The surface this antibody Fv covered ran from a short helix, across neighbouring loops and strands, to a charged helix near the C-terminus. It belonged to a B box-type domain-containing protein from the Asgard group.

Target sequence: MYHVAASSCEICGEDEMHLVSCKMCGAYVCPQCVTHDTQLCLNCVEARCQICGEYLASRACNICGRLVCEDHGMKVDESTICDYCRKREA

Starting Fv: VH: QVQLVQSGAEVKKPGASVKVSCKASGYSLYAAFVHWVRQAPGQGLEWMGTIIVLFGMTNYAQKFQGRVSMTRDTSTSTVYMELSSLRYEDTAVYYCARPPPRLRASDPNISPTAMAYWGQGTLVTVSS VL: QSVLTQPASVSGSPGQSITISCTGTSSDIGRYDLVSWYQQHPGKAPKLMIYEVSKRPSGVSSRFSGSKSGNTASLTISGLQAEDEADYYCFSRASDLTWVFGGGTKLTVL

Folding the sequences together gives this model.
């Protein structure tokens, strides 16, 4: 898991002897740029689906702007409506 | 921690363009939803548009369609707002603003209306 | 275009409660729970006080509360203090990923 060769963190750019790979995107990052519990780089943490947290977002909700994966965003023509906004569309 | 640092004040002539930068420090803008908001002297807040950095998607207020361009440079964690064909009434402080970044898996799911982080503002003065 | 109407000014005495209204339409305020409120002191950037109608970010006093009824959102400030004197703006969705501020309300504390 750890790579001991001198390399730069792909997020912050600092040189680091102990880079960790992101389990979602494979980027090599320093310990400050990866989550302790899930081993996700900070870019992936922010870019994942805001409903489930399990997949990278592929769209933004046309109502609220939340980032969502294919499973949690209903596609209506050219638009995407996330599960939160769809439930409120009564 | 999360800071948005904007480019410095500008003085422009009518008909010119201005490009304001907004750079994140302490955190990436990779998947940020960034708003641009301006405020003329003695006036209220005016929403100009958004960029969703992850997709490069932009949405502009109708008033600014055709004159505003919002762009990104993900390698430098910077977003830009360019306003062209400047008029005297474009004199204002221009702000970038964003909702809280999600830094942990357990962080709350907050809508883009929660502009918790604001840049310091950039004064653009349009004068002859 | 969506227009959010706020009173131009409101006033109150220290210790009292005041409410600032923000009236839109059934296509914006009345349709979505996406209203936020911003406080702005002179010369400063706005500060988020309320998001998603009634949610309060950490660090914001529980004296500030938000609600919505029909096409009107409300910001209520209880236990009014001198430092609450500021301009207040509502902010809501207007149309497909576009947004609008209300005109702003100047709050004066006697």
């Amino acid at each position: 898991m750890y790579h001991v060769a001198a390399s730069s963190c792909e997020i912050c750019g600092e040189d680091e002897m102990h880079l960790v790979s992101c389990k979602m995107c494979g980027a090599y990052v320093c310990p400050q740029c990866v989550t302790h519990d899930t081993q996700l780089c900070l870019n992936c943490v922010e870019a994942r689906c805001q409903i489930c947290g399990e997949y990278l977002a592929s769209r933004a909700c046309n109502i609220c702007g939340r980032l969502v994966c294919e499973d949690h965003g209903m596609k209506v023509d050219e638009s995407t409506i996330c599960d939160y906004c769809r439930k409120r569309e009564a | 921690q999360v800071q948005l640092v904007q480019s410095g004040a500008e003085v422009k002539k009518p008909g010119a363009s201005v490009k304001v930068s907004c750079k994140a420090s302490g955190y990436s803008l990779y998947a940020a939803f960034v708003h641009w908001v301006r405020q003329a002297p003695g006036q209220g807040l005016e929403w100009m548009g958004t960029i969703i950095v992850l997709f490069g998607m932009t949405n502009y207020a109708q008033k600014f369609q055709g004159r505003v361009s919002m762009t990104r440079d993900t390698s430098t964690s910077t977003v830009y707002m360019e306003l062209s064909s400047l008029r005297y009434e474009d004199t204002a402080v221009y702000y970038c603003a964003r909702p809280p970044p999600r830094l942990r898996a357990s962080d709350p799911n907050i809508s883009p209306t929660a502009m918790a982080y604001w840049g310091q503002g950039t004064l653009v003065t349009v004068s002859s | 275009q969506s227009v959010l109407t706020q009173p131009a000014s409101v006033s109150g005495s220290p210790g009292q409660s005041i409410t600032i209204s923000c009236t839109g339409t059934s296509s914006d305020i009345g349709r979505y729970d996406l209203v936020s409120w911003y406080q702005q002191h002179p010369g400063k950037a706005p500060k988020l006080m309320i998001y998603e109608v009634s949610k309060r970010p950490s660090g914001v006093s529980s004296r500030f509360s938000g609600s919505k009824s029909g096409n009107t959102a409300s910001l209520t400030i209880s236990g009014l203090q001198a430092e609450d004197e500021a301009d207040y703006y509502c902010f809501s969705r207007a149309s497909d990923l576009t947004w609008v501020f209300g005109g702003g309300t100047k709050l004066t504390v006697l």

Changes in binding were judged from predicted complexes, so every structure and outcome here was computed rather than measured. Binder residues carry HC (heavy chain) or LC (light chain), and residues with neither label belong to the target. Numbering is sequential along each chain, not an antibody scheme. Each mutant was made from the running best, initially the starting Fv.

The HC F33N mutant was predicted to bind about as well as the starting Fv. In CDR-H1, the phenyl ring had rested against Gly65, whereas the smaller amide hydrogen-bonded to that residue's backbone. LC Glu52 also picked up Tyr84. Trading packing for a polar contact apparently came out even, and the replacement was not kept.

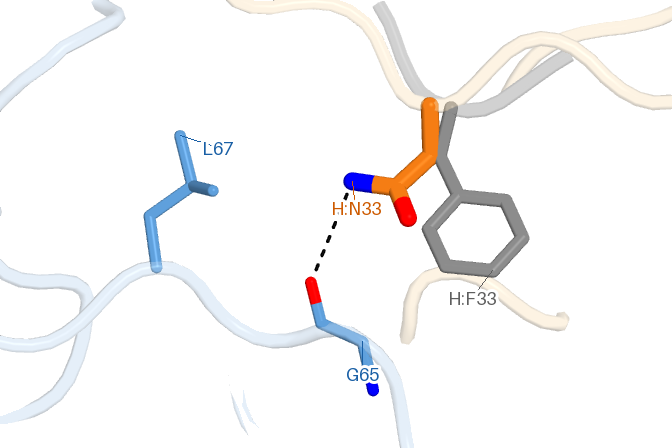
HC F33N beside Gly65 and Leu67, with the old side chain gray, the new one orange and target residues blue. Throughout, dashed lines are the polar contacts of just the one model drawn; the discussion ignores those that don't recur across predictions.

With HC F55W and LC D96A, the Fv was expected to bind less strongly. HC Phe55 in CDR-H2 had lain across Ala57, Ser58 and Arg59, while LC Asp96 only grazed Asn62. The mutant could not be placed reliably on the target, so there were no new contacts to interpret. The indole may have been too bulky, but neither replacement was tested alone.

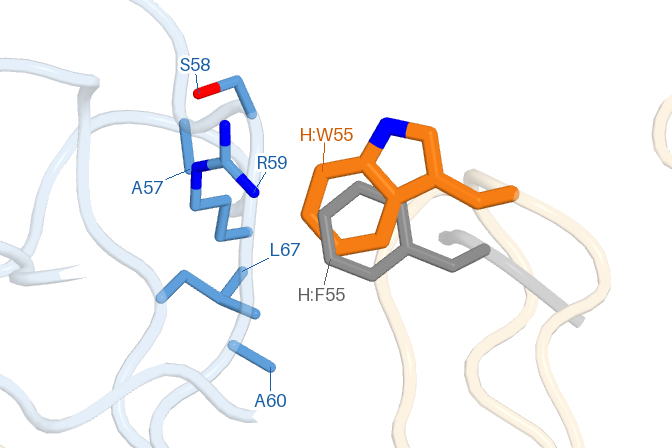
HC F55W with Ala57, Ser58, Arg59, Ala60 and Leu67.

HC Y27W/S28T/R102N seemed to enhance predicted affinity and became the running best. HC Trp27 retained Leu42, reached Val45 and hydrogen-bonded to Glu46. HC Thr28 preserved the hydrogen bond to Asn43 and, being one methyl group larger, also packed against Leu42 and Glu46. In CDR-H3, HC Arg102 had placed a positive charge near Arg48; asparagine instead hydrogen-bonded to the Arg48 backbone while staying against Gln50. Fuller helix coverage and relief of repulsion could both have contributed.

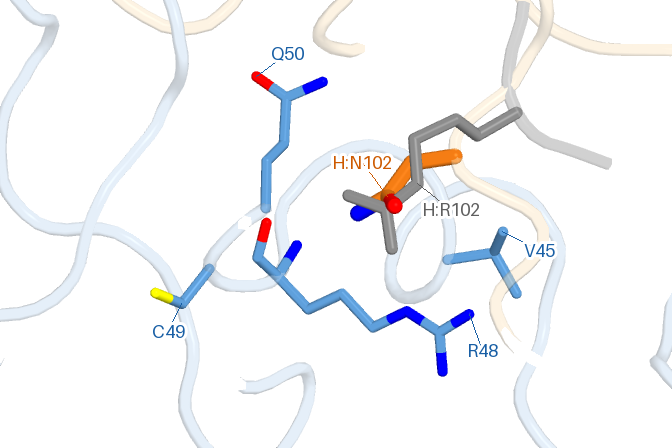
HC R102N with Val45, Arg48, Cys49 and Gln50.

Computed binding by the HC N102L/A105L/P112L mutant trailed that of the running best. HC Leu105 gained packing against Arg48 and Gln50, but HC Leu102 gave up the hydrogen bond to Arg48. HC Leu112 touched only Arg66, where proline had covered Cys64, Gly65 and Arg66. The salt bridge from LC Glu52 to Arg66 disappeared too, so the added hydrophobic surface probably could not repay the losses.

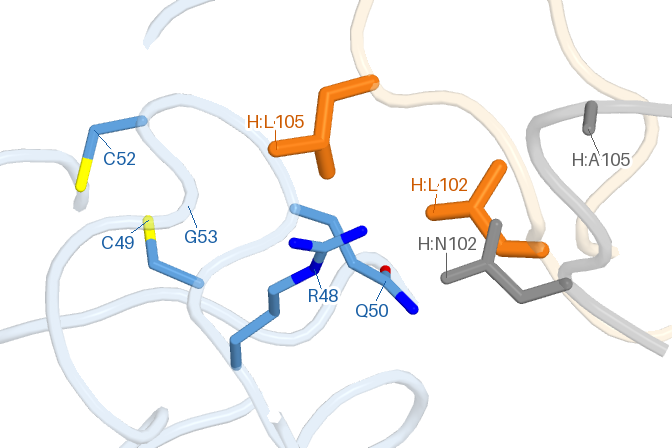
HC N102L/A105L near Arg48, Gln50 and Cys52, with the old binder laid onto the new pose.

HC S111E against the running best was a tie in modelled binding. The CDR-H3 serine had only brushed Arg66. Glutamate could in principle pair with that arginine, but it made no lasting target contact and was not carried forward.

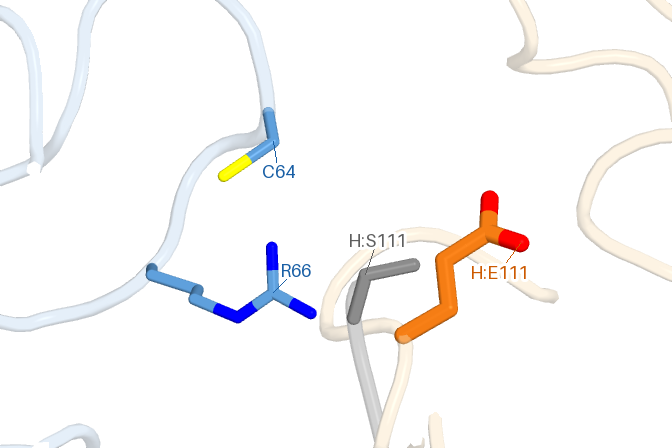
HC S111E with Cys64 and Arg66.

Checked in silico, HC R98D/P112K looked like a downgrade. Reversing the charge at HC 98 removed a salt bridge to Glu46 and left no stable contact there. HC Lys112 made a main-chain hydrogen bond with Cys64, but packed only against Gly65. Either an acid near Glu46 or the loss of proline's packing could have been responsible.

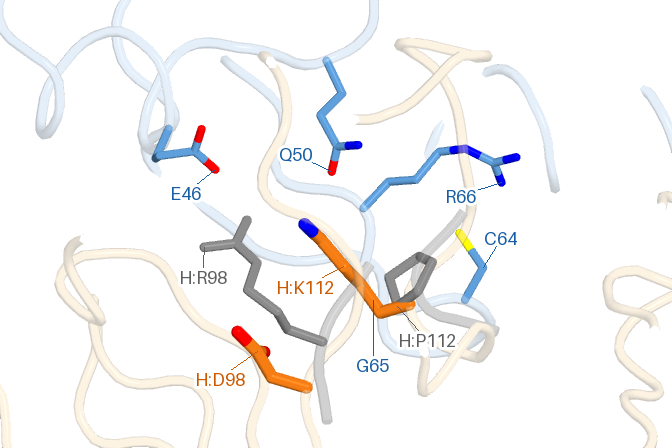
HC R98D/P112K with Glu46, Cys64, Gly65 and Arg66.

The mutant combining HC T28R/A31F with LC Y32W probably bound worse, going by the prediction. HC Arg28 left Leu42, Asn43 and Glu46 for Cys12. HC Phe31 scarcely reached Glu46, whereas alanine had nestled against Glu46 and Ala47, and HC Trp27 lost its hydrogen bond. LC Trp32 still lay on Ile63. This suggested that the larger CDR-H1 side chains disturbed the fit along the helix.

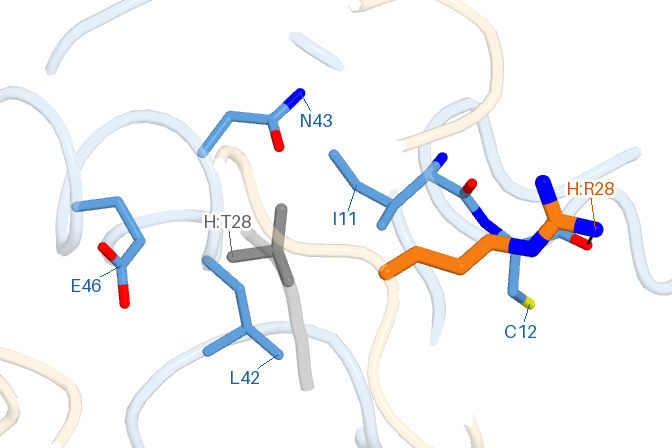
HC T28R with Cys12, Leu42, Asn43 and Glu46.

Given HC L54F/R98K/R104I, the Fv was expected to bind about as strongly as before, and the running best stood. HC Phe54 sat on Ala47 as leucine had, and HC Ile104 gave up only a glancing contact with Arg48. HC Lys98 failed to keep the Glu46 salt bridge, which suggested that this bridge was dispensable, at least with a positive residue still in place.

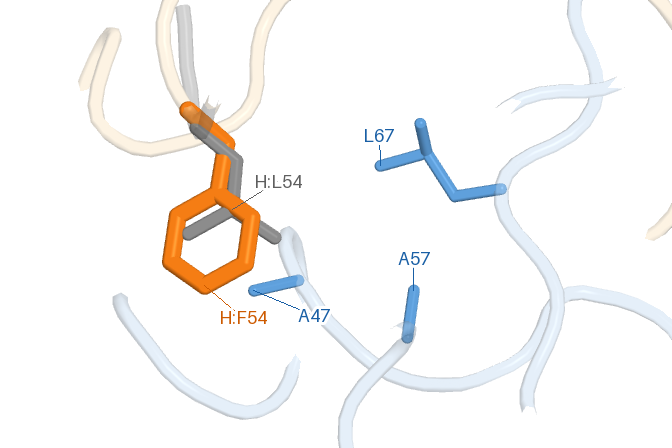
HC L54F with Ala47, Ala57 and Leu67.

LC R93H appeared to raise computed affinity and was kept. The CDR-L3 arginine had hydrogen-bonded to the backbones of Asn62 and Ile63; histidine retained only the bond and packing with Ile63. Nearby, LC Trp99 gained contact with Cys64 as LC Leu34 let go of Ile63. As the sole replacement it earned the credit, perhaps because a compact ring let the loop settle better despite the lost hydrogen bond.

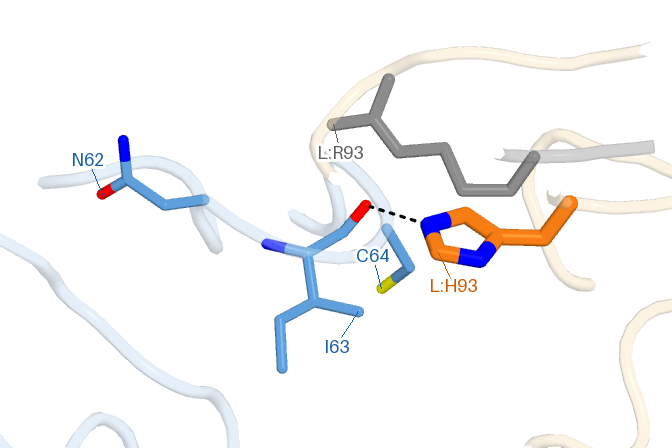
LC R93H with Asn62, Ile63 and Cys64.

Predicted binding by HC L54W/A105P/N109P fell short of the running best. All three gained contacts: HC Trp54 with Leu56, HC Pro105 with Arg48 and Cys52, and HC Pro109 with Gln50, Arg66 and Tyr84. However, HC Trp27 lost Val45, HC Tyr30 lost Ala47 and HC Phe55 lost Ala60. The local gains may have come at the expense of the CDR-H1 and CDR-H2 fit.

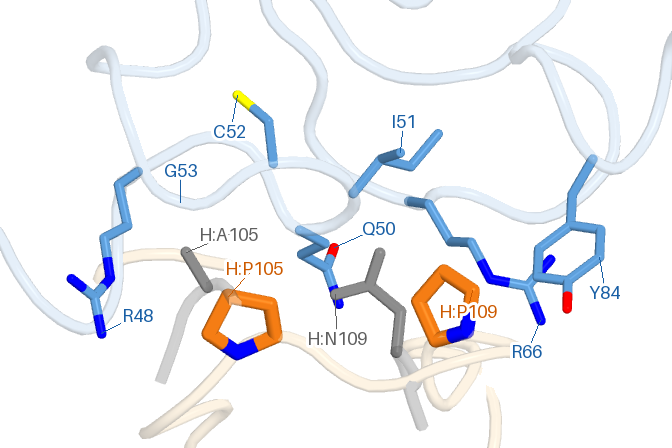
HC A105P/N109P with Arg48, Gln50, Cys52, Arg66 and Tyr84.

Comparing HC L29D/Y30W plus LC L34I with the running best, the predicted advantage went to the running best. HC Leu29 had made no regular target contact, and aspartate there brought a negative charge against Glu46, probably a repulsive pairing. HC Trp30 merely skimmed Asn43, where tyrosine had packed against Asn43 and Ala47. LC Ile34 added Ile63 to its Cys64 contact, apparently too little to compensate.

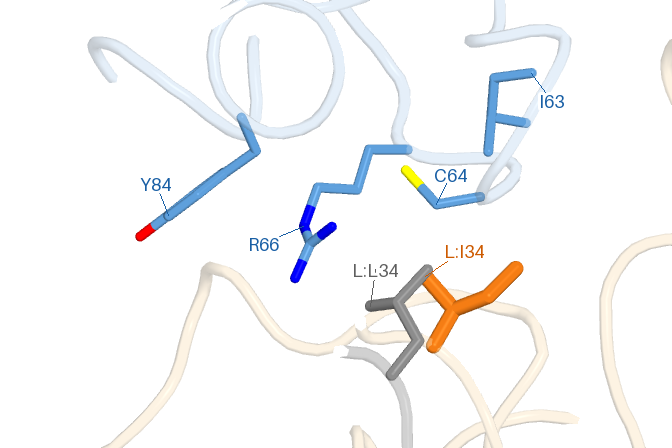
LC L34I with Ile63, Cys64, Arg66 and Tyr84.

In silico, HC F33N with LC D96N looked like an upgrade, and both were carried forward. HC Asn33 again exchanged packing on Gly65 for a hydrogen bond to its backbone, while LC Asn96 stayed against Asn62 without the charge. Elsewhere HC Ile52 met Ala60, the HC Ile110 backbone bonded to Arg66, and LC Asp33 packed against Arg88. Since HC F33N alone had been neutral earlier, the gain could have come from LC D96N, the pairing or the changed background.

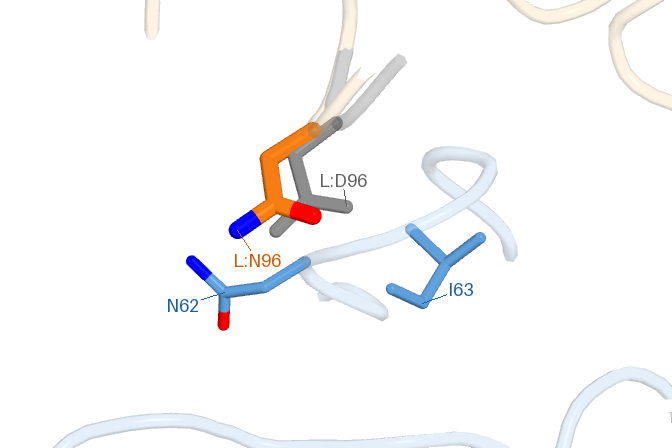
LC D96N with Asn62 and Ile63.

The HC P112G plus LC A94L mutant was predicted to bind worse. Glycine made a main-chain hydrogen bond with Cys64 but surrendered the ring's packing across Cys64, Gly65 and Arg66, and it may have loosened CDR-H3. LC 94 had no persistent target contact with either side chain, although an indirect effect remained possible.

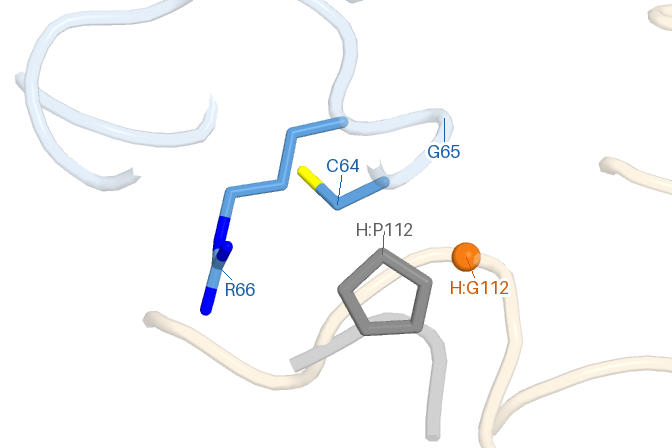
HC P112G with Cys64, Gly65 and Arg66.

Carrying HC L54W/A105P/P112G, the Fv was expected to bind less tightly. HC Trp54 extended from Ala47 to Leu56 and Leu67 and hydrogen-bonded to the Ala57 backbone, while HC Pro105 added Arg48 and Cys52. Against that, HC Gly112 hardly touched the target, HC Thr28 lost Glu46, and the bond from HC Ile110 to Arg66 vanished. The new contacts seemingly did not make up for the established ones.

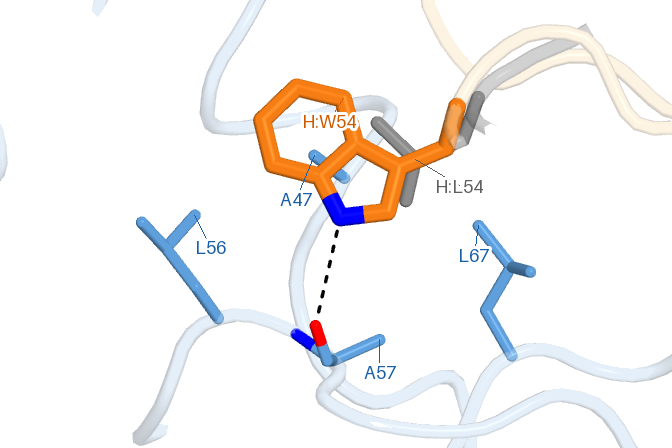
HC L54W with Ala47, Leu56, Ala57 and Leu67.

HC L54W/N109P/I110G seemed to diminish modelled affinity. HC Trp54 added Leu67 and HC Pro109 packed against Gln50, but HC Gly110 lacked the backbone hydrogen bond to Arg66. On the helix, HC Trp27 lost Val45 and its bond to Glu46, and HC Thr28 lost Leu42. Once more, tryptophan at HC 54 coincided with lost CDR-H1 contacts, hinting that its bulk shifted the heavy chain.

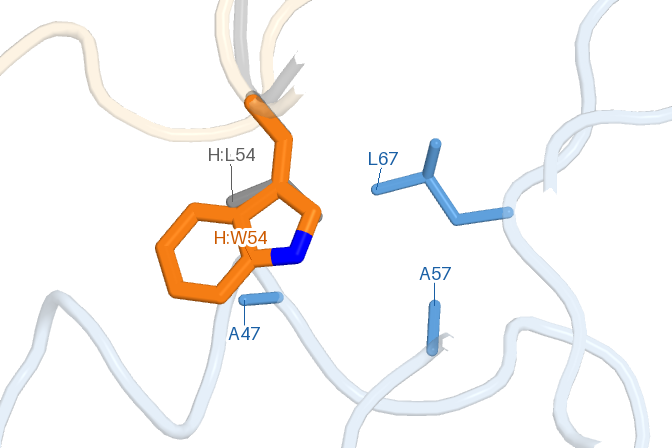
HC L54W with Ala47, Ala57 and Leu67.

Computed binding by HC A32P/N109P/I110L surpassed that of the running best, and all three were kept. HC Pro109 packed against Gln50, Ile51 and Tyr84, which asparagine had only brushed. HC Leu110 gave up the backbone bond to Arg66, and HC Pro32 stayed at the fringe of Glu46, like alanine before it. The prolines may have stiffened their loops in useful shapes, but HC N109P had also appeared in two losing mutants, so its companions evidently mattered.

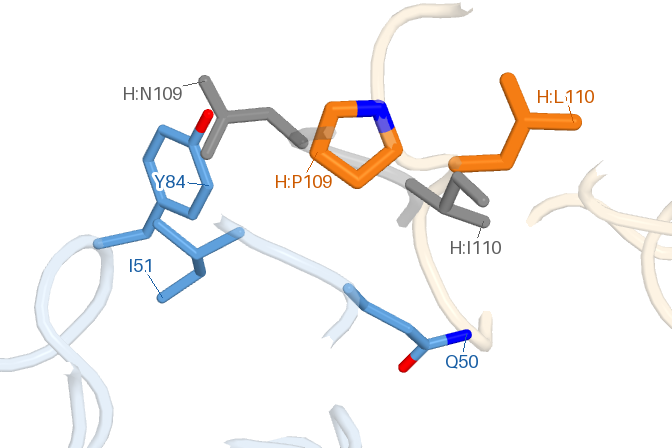
HC N109P/I110L with Gln50, Ile51 and Tyr84.

That mutant was the overall best, with a confidently modelled interface and far better predicted binding than the starting Fv. It carried HC Y27W/S28T/A32P/F33N/R102N/N109P/I110L and LC R93H/D96N.

Final Fv: VH: QVQLVQSGAEVKKPGASVKVSCKASGWTLYAPNVHWVRQAPGQGLEWMGTIIVLFGMTNYAQKFQGRVSMTRDTSTSTVYMELSSLRYEDTAVYYCARPPPNLRASDPPLSPTAMAYWGQGTLVTVSS VL: QSVLTQPASVSGSPGQSITISCTGTSSDIGRYDLVSWYQQHPGKAPKLMIYEVSKRPSGVSSRFSGSKSGNTASLTISGLQAEDEADYYCFSHASNLTWVFGGGTKLTVL

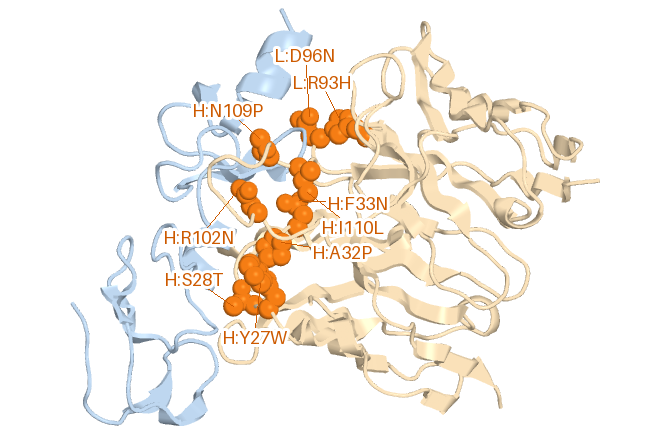
The whole final complex, with the target pale blue, the binder pale orange and side chains that differ from the start as orange spheres.

Along the helix from Leu42 to Ala47, the predictions favored aromatics at HC 27 and HC 30 with small residues at HC 28 and HC 31. HC Arg98 paired with Glu46, though a mutant with lysine there held level. Beside them, HC Leu54 covered Ala47 and HC Phe55 lay on the strand from Ser58 to Ala60. In CDR-H3 the preferred set was a neutral amide at HC 102 near Arg48, proline at HC 109 against Gln50, Ile51 and Tyr84, and proline at HC 112 over Gly65 and Arg66.

The stretch from Asn62 to Gly65 was best served in the models by compact polar side chains (LC His93, LC Asn96 and HC Asn33), flanked by packing from LC Tyr32, LC Leu34, LC Leu97 and LC Trp99. Salt bridges completed the interface: LC Arg31 with Glu89, LC Asp33 with Arg88, and LC Glu52 with Arg66.

The predictions disfavored acids near Glu46, bulky residues at HC 28 or HC 31, tryptophan at HC 30, HC 54 or HC 55, and every tested replacement of HC Pro112. All of those warnings came from mutants with several replacements, so they were patterns rather than isolated effects. New contacts tended not to pay when CDR-H1 lost part of its hold on the helix.